Mutations in a minibinder against a Salmonella ProQ/FinO protein

The target is the ProQ/FinO domain-containing protein of Salmonella enterica.

Target sequence: MAPPAPDAEKTTTPVTETPPLKKQLPPSGLNKKQRKYLRRKQERRDILRNGRQKLPLFRQLFPLLWPEDNAFRPIKVGILSDVEMFINENPGCGLSLHDCRCVLSWVTGRLTYLCLFSHGAARYDLDGVPSGTVSDRDVFYARQTTERILRFLDRKPADEALLTTSQGDRNEKND

Starting binder sequence: NDDPNEPVSEAEFRKAVRELLKLFKIAKRQGSNEAITSSEIKSLARKIDRYVDQNPKEHEKRFFFMHGYQ

Predicted structure:
């Protein structure tokens, strides 16, 4: 019987005490904060690219969720758990849970999706059955997210060039 | 009028972004989003999303919280 406390492996050795603030000097001249920013940016880009790529198969597996081509409907809160159950029961379907997570990440960031959020709009499960509604909190979030996306897209190309490889974390530019 | 393959120019894209921001500002000032038609919002949103799809550099700039729907 393995003792449950040690299996947590909460920390390994003094190696884990190395401060994350201080990392070996980057060979590319980028500091630790800049490398973390670029890595996260690359990870998000990969997630969204995979989501877009996998969307057709997702629609094929769940055709009742979004029955109109090139269109979306608000999805059930917690729909990812339903997806996980499907994937576990259908391991040869062609999508992993990660793939489905990427699809939902790509869809929920579309302006065409976010603008569907209005008071009392229906949400739909994988079988196209109404399952809850869009709450006032959801509308508020969708509108804030939409405005944030639009302000980011409204940046001038010259302002973006100033954010090249230098600071990285100072990407918010005041008008 | 909403051909998903129709090219969207940079000028059209920037106009759509500014117009949608304007609609959100007006709605916020009036305290009501019911004044904005879903048709107008959908049209602007489709144009913007289409431009982003057609321009991979702009697509890479859409970094947002991916868990907000859950």
């Amino acid at each position: 019987m393995a003792p449950p406390a040690p299996d947590a492996e909460k920390t390994t050795t003094p190696v884990t005490e190395t401060p994350p603030l201080k990392k070996q000097l980057p060979p590319s001249g980028l500091n630790k904060k800049q490398r973390k920013y670029l890595r996260r940016k690359q990870e998000r880009r990969d997630i969204l690219r995979n989501g877009r790529q996998k969307l057709p198969l997702f629609r094929q597996l769940f055709p009742l969720l979004w029955p109109e081509d090139n269109a979306f409907r608000p999805i059930k809160v917690g729909i990812l758990s339903d997806v996980e159950m499907f994937i576990n029961e259908n391991p040869g379907c062609g999508l992993s849970l990660h793939d489905c997570r990427c699809v939902l990440s790509w869809v929920t960031g579309r302006l065409t999706y976010l603008c569907l959020f209005s008071h009392g709009a229906a949400r739909y499960d994988l079988d196209g059955v109404p399952s809850g509604t869009v709450s006032d909190r959801d509308v508020f979030y969708a509108r804030q997210t939409t405005e944030r996306i639009l302000r980011f897209l409204d940046r001038k190309p010259a302002d973006e060039a100033l954010l090249t490889t230098s600071q990285g974390d100072r990407n918010e530019k005041n008008d | 009028n909403d051909d998903p393959n129709e090219p969207v120019s940079e000028a059209e894209f920037r106009k759509a972004v500014r117009e949608l921001l304007k609609l959100f500002k007006i709605a916020k000032r009036q305290g009501s989003n019911e004044a904005i038609t879903s048709s107008e919002i959908k049209s602007l949103a489709r144009k913007i999303d289409r431009y982003v799809d057609q321009n991979p550099k702009e697509h890479e700039k859409r970094f947002f919280f991916m868990h907000g729907y859950q």

Nothing here is measured; the structures and outcomes are all computed predictions.

In the starting binder, the first incumbent, Phe64 on helix 4 only grazes the target's Arg44 and Ile149. What's the verdict on Phe64Val?

Neutral. Predicted binding is unchanged, and the incumbent stays. The binder shifts, placing Val64 against target Lys41 and Arg45 and its neighbour Phe65 against target Phe152. The loosely seated ring probably contributes little that a smaller side chain cannot replace.

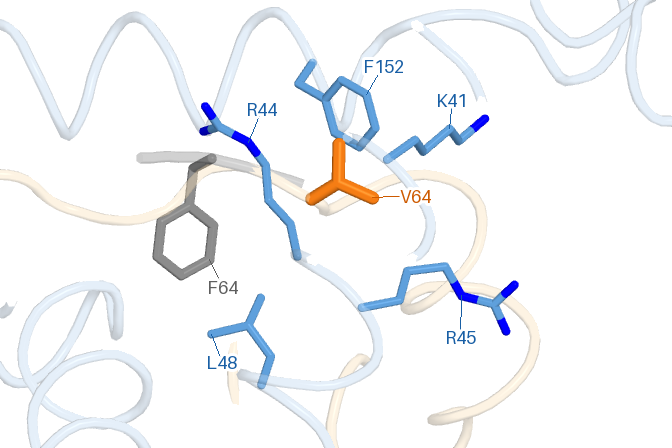
Phe64Val, with the old binder laid onto the new pose, the old side chain in gray, the new in orange, and target Lys41, Arg44, Arg45 and Phe152 in blue. In every panel, a dashed line is a polar contact in that particular model; some don't hold up in repeat predictions, and the text doesn't count them.

The binder's Arg46, on helix 3, rests on target Thr112, while its Phe64 brushes target Arg44 and Ile149. Can you tell me whether Arg46Asn/Phe64Gln improves or worsens binding?

Neither; it looks neutral in the prediction and is dropped. Asn46 hardly reaches Thr112, and Gln64 skims target Tyr37, Lys41, Arg44 and Phe152. Binder Phe65 gains contact with Phe152, while binder Lys28 loses its salt bridge to target Glu147, so gains and losses may cancel.

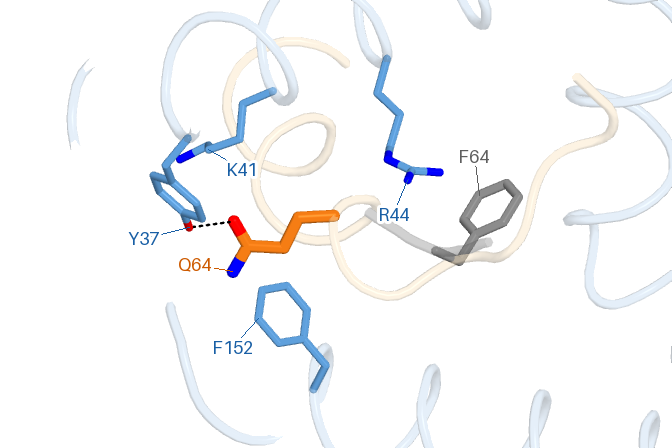
Phe64Gln near target Tyr37, Lys41, Arg44 and Phe152, with the old binder laid onto the new pose.

Phe24, on binder helix 1, lies against target Arg143 and Thr146. Asp49, on helix 3, forms a salt bridge with target Arg110 and hydrogen bonds to the backbone of Leu111 and Thr112 and to the Thr112 side chain. Does Phe24Thr/Asp49Phe strengthen the binder's hold?

No, predicted binding gets far weaker, and the mutant is discarded. In a shifted pose, Thr24 meets target Arg143 and Glu147. Phe49 merely leans on Arg110, and binder Asp53 also loses its salt bridge to that arginine. A bulky ring unable to replace those hydrogen bonds is a likely cause, though the two mutations are not tested separately.

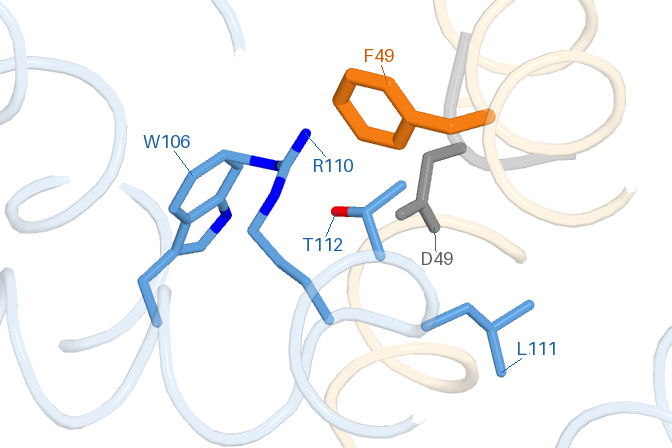
Asp49Phe beside target Trp106, Arg110, Leu111 and Thr112.

His59, on binder helix 4, lightly touches target Leu48 and Trp106, and Tyr69, in the binder's tail, sits against target Leu104. What's the verdict on His59Arg/Tyr69Ile?

Neutral, with no change in expected binding or in the incumbent. Arg59 lies along target Arg52, where repulsion between like charges may offset the added contact. Ile69 moves to target Leu114, trading one hydrophobic partner for another.

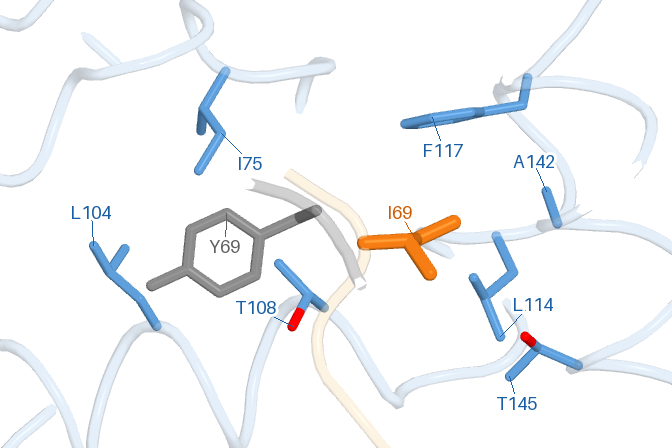
Tyr69Ile among target Leu104, Thr108, Leu114 and Phe117.

With the binder's Tyr69 still against target Leu104, can you tell me whether Tyr69His alone improves or worsens binding?

Neither; the prediction is about level, so tyrosine stays. The pose changes, His69 just brushes target Arg44, and binder Phe65 settles on target Phe152. The tail's contact with Leu104 appears dispensable.

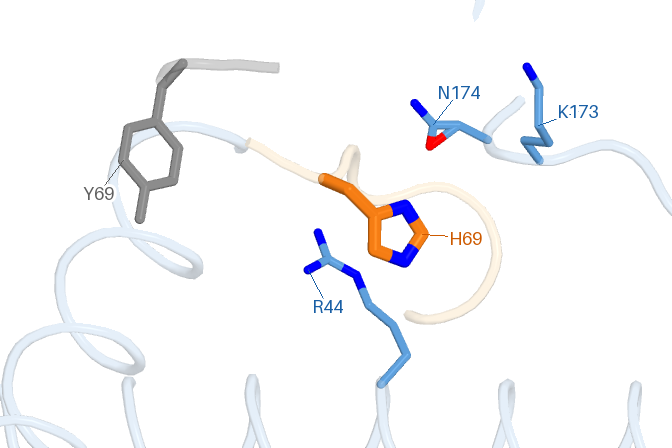
Tyr69His near target Arg44, Lys173 and Asn174, with the old binder laid onto the new pose.

On binder helix 4, Phe64 grazes target Arg44 and Ile149, and Met66 grazes target Arg44, Ile47 and Ser105. Does Phe64Asn/Met66Ala strengthen the binder's hold?

No, computed binding stays roughly where it was, and neither mutation is kept. Asn64 finds no lasting partner. Ala66 tucks against Ser105, and its backbone hydrogen bonds to target Thr108. Both large side chains are only loosely engaged in the incumbent, which may be why they can be spared.

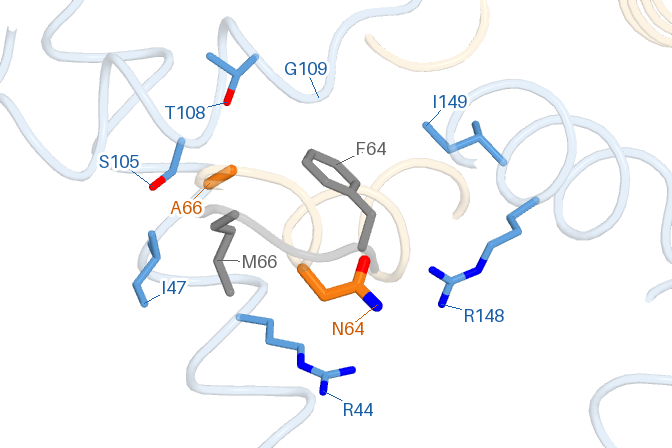
Phe64Asn/Met66Ala with target Arg44, Ile47, Ser105, Thr108 and Ile149.

Val17, on binder helix 1, nestles against target Leu150, Leu153 and Asp154, and Glu60, on helix 4, makes a salt bridge with target Arg45. What's the verdict on Val17Ile/Glu60Tyr?

Neutral. Modelled binding is unchanged, and the incumbent stands. Although the binder shifts, Ile17 keeps the same partners, as suits a similar branched side chain. Tyr60 gives up the salt bridge and lies on target Leu48, perhaps an even exchange of charge pairing for hydrophobic contact.

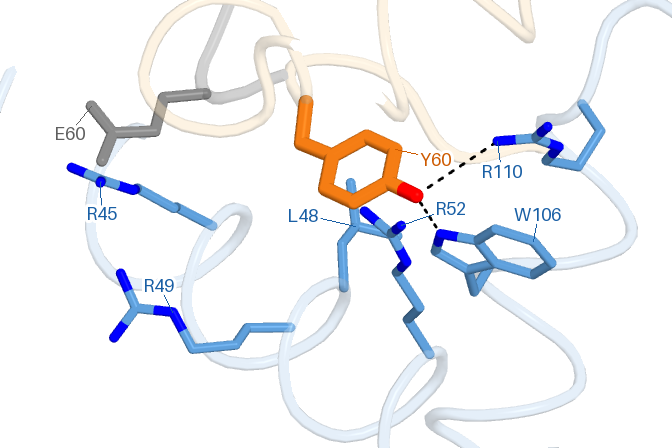
Glu60Tyr near target Arg45, Leu48, Arg49 and Arg52.

The binder's Phe24 rests on target Arg143 and Thr146, while its Arg62, on helix 4, scarcely reaches target Leu153. Can you tell me whether Phe24Val/Arg62Leu improves or worsens binding?

It improves predicted binding, and this mutant becomes the incumbent. Leu62 fits against target Ile149 and Phe152, and Val24 keeps the contact with Thr146. As the pose adjusts, binder Lys28 reaches target Arg143 and binder His59 reaches target Leu48. Leucine plausibly suits that hydrophobic patch better than a charged arginine does, but either mutation could contribute to the gain.

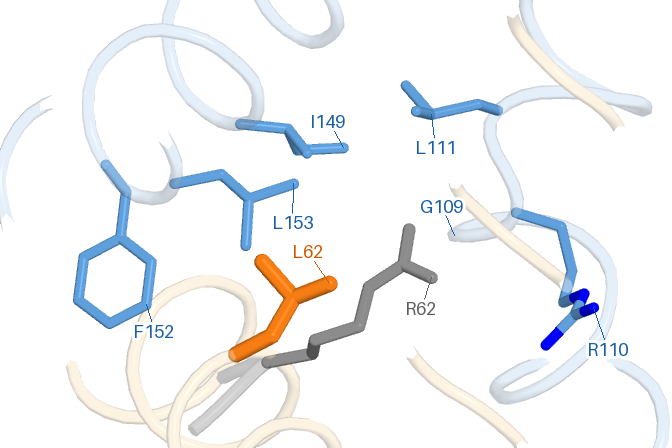
Arg62Leu with target Leu111, Ile149, Phe152 and Leu153.

Lys42, on binder helix 3, has only a faint contact with target Leu116, as does the tail's Gly68 with target Arg44. Does Lys42Met/Gly68Glu strengthen the binder's hold?

No, binding is predicted to stay about the same, and the pair is set aside. Met42 spreads over target Thr112, Cys115 and Leu116, while Glu68 skims target Ala8. The contacts do not explain why methionine's extra packing brings no net benefit.

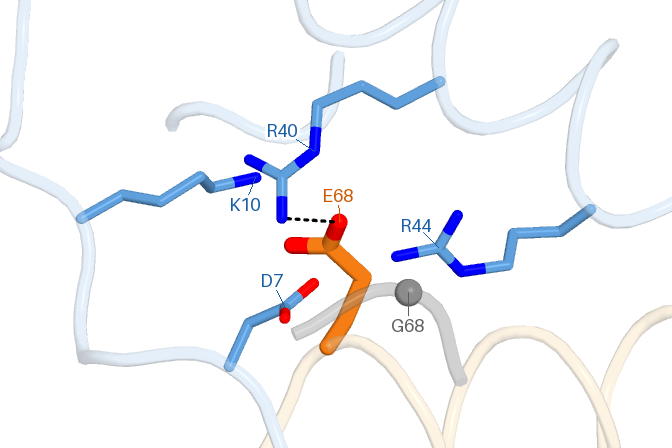
Gly68Glu near target Asp7, Lys10, Arg40 and Arg44.

Ile41, on binder helix 3, presses against target Cys115. What's the verdict on Ile41Gly?

Favourable: predicted binding improves, and Gly41 joins Val24 and Leu62 in the incumbent. Glycine hardly touches Cys115, but the binder repositions. Its Asn33 now hydrogen bonds to the backbone of target Phe117 and Val139, and its Lys28 lies against target Glu147, although its Leu62 leaves target Phe152. This mutation acts alone, so the gain belongs to it. Removing the side chain may give the binder room to settle better elsewhere.

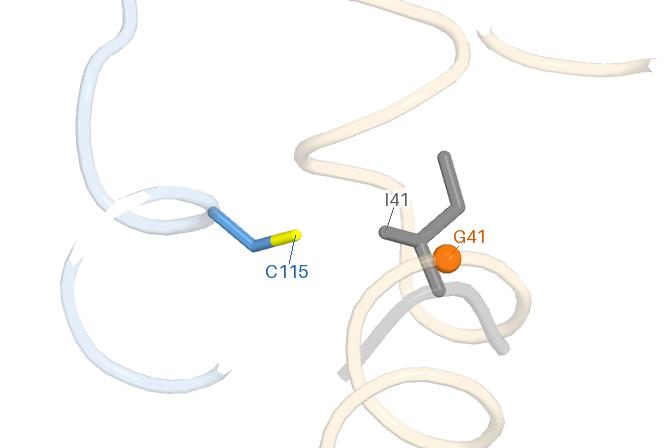
Ile41Gly beside target Cys115.

The binder's Asp49 holds its salt bridge to target Arg110 and its hydrogen bonds to target Leu111 and Thr112, while its Gly68 now brushes target Thr108. Can you tell me whether Asp49Gln/Gly68Leu improves or worsens binding?

Neither; the computed effect is neutral, and the incumbent remains. Gln49 loses the salt bridge but stays against Arg110 and Thr112 and keeps a hydrogen bond to the Leu111 backbone. Leu68 meets target Arg44 and Ile47. An uncharged polar side chain may be enough at position 49, or the new leucine contacts may cover a loss there.

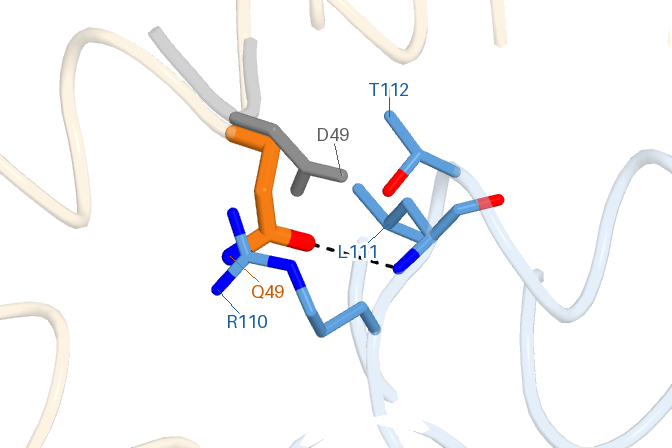
Asp49Gln with target Arg110, Leu111 and Thr112.

The binder's His59 is just within reach of target Arg52 and Trp106, and its Gly68 of target Thr108. Does His59Trp/Gly68His strengthen the binder's hold?

No, expected binding stays roughly level, so neither mutation is carried forward. Trp59 covers target Leu48, Arg49 and Trp106, while His68 has no consistent partner. Binder Ala27 loses contact with target Arg143, which might offset what the larger ring adds.

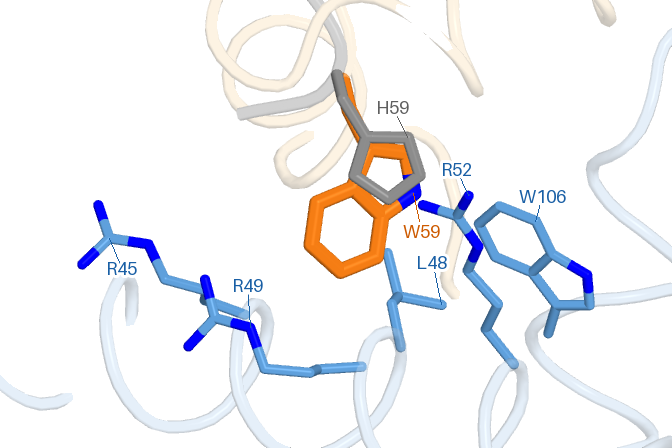
His59Trp among target Leu48, Arg49, Arg52 and Trp106.

Ser32, on binder helix 2, grazes target Arg143, and Val52, on binder helix 3, sits against target Leu153. What's the verdict on Ser32Gly/Val52Leu?

Favourable, with stronger predicted binding, and both mutations enter the incumbent. Gly32 makes no stable contact, and Leu52 stays on Leu153. The pose shifts so that binder Glu58 touches Leu153 and forms a salt bridge with target Arg155, and the backbone of binder Asp53 hydrogen bonds to target Arg52. Some contacts go, including the bond from binder Asn33 to target Val139. Leucine's longer reach or glycine's flexibility may allow this better overall fit, but their shares cannot be separated.

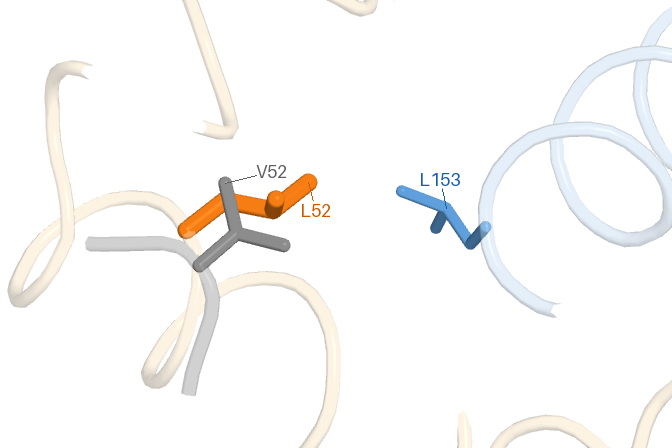
Val52Leu beside target Leu153.

Phe63, on binder helix 4, lies across target Arg44, Ile47 and Leu48. Can you tell me whether Phe63Gln improves or worsens binding?

Neither; it is predicted to be neutral, and phenylalanine stays. Gln63 retains only Leu48, but binder His67 comes to rest on target Arg44 and binder Thr37 hydrogen bonds to target Ser118. These adjustments may make up for the missing ring.

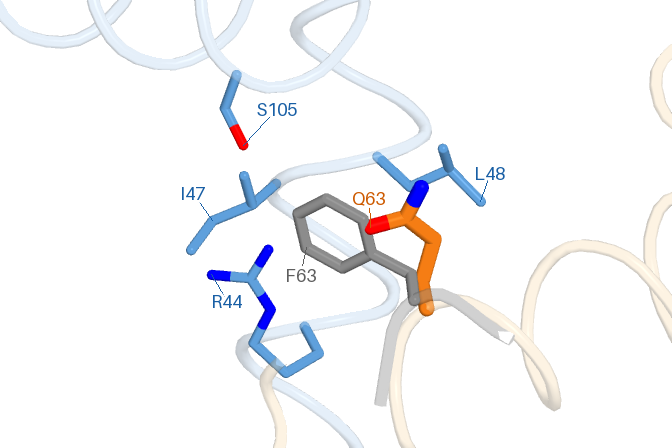
Phe63Gln with target Arg44, Ile47, Leu48 and Ser105.

Phe13, on binder helix 1, leans on target Leu153, and Met66, on helix 4, now lies against target Arg148 and Ile149. Does Phe13Met/Met66Ile strengthen the binder's hold?

No, modelled binding stays about where it was, and the incumbent is kept. Ile66 has the same partners as before, while Met13 only brushes Leu153. Binder Arg14 gains hydrogen bonds to the target backbone from Leu153 to Arg155, possibly balancing the looser packing.

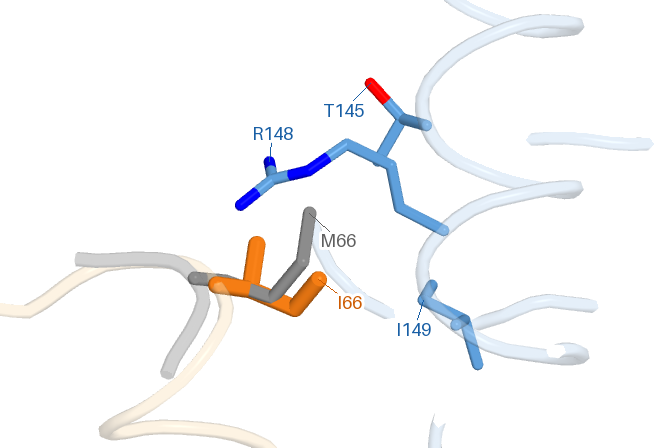
Met66Ile near target Thr145, Arg148 and Ile149.

The best design overall carries Phe24Val/Ser32Gly/Ile41Gly/Val52Leu/Arg62Leu. It is predicted to bind far better than the start, and its interface is modelled with confidence.

Final binder sequence: NDDPNEPVSEAEFRKAVRELLKLVKIAKRQGGNEAITSSEGKSLARKIDRYLDQNPKEHEKLFFFMHGYQ

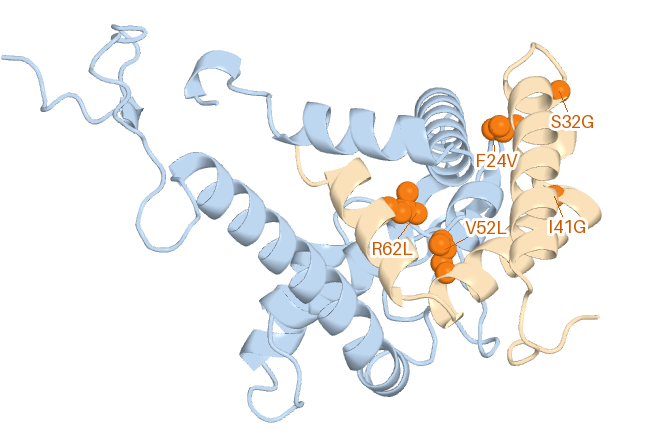
The whole final complex, with the target in pale blue, the binder in pale orange and the side chains that differ from the start as orange spheres.

What does this target want from a binder?

The predictions favour hydrophobic side chains along the target helix bearing Ile149, Leu150, Phe152 and Leu153. The binder supplies Phe13, Val17, Leu20, Leu21, Leu52 and Leu62, with Phe65 and Met66 alongside and a compact Val24 by target Thr146. They also favour glycine over isoleucine at binder position 41, opposite target Cys115. The support for Val24 with Leu62, and for Gly32 with Leu52, applies to each as a pair.

At binder position 49, the predictions favour a polar side chain that can hydrogen bond to the target backbone at Leu111. Aspartate does this and also pairs with target Arg110, and glutamine appears tolerated. Further salt bridges join binder Lys28 to target Glu147, binder Asp53 to target Arg110 and binder Glu58 to target Arg155, though none is shown to be essential.

The combination to avoid is an aromatic ring at binder position 49 with threonine at 24, which brings a large predicted loss. The replacements tried at binder positions 59, 60, 63, 64, 66, 68 and 69 all occur in mutants with about unchanged predicted binding, so extra contact there should not be assumed to help.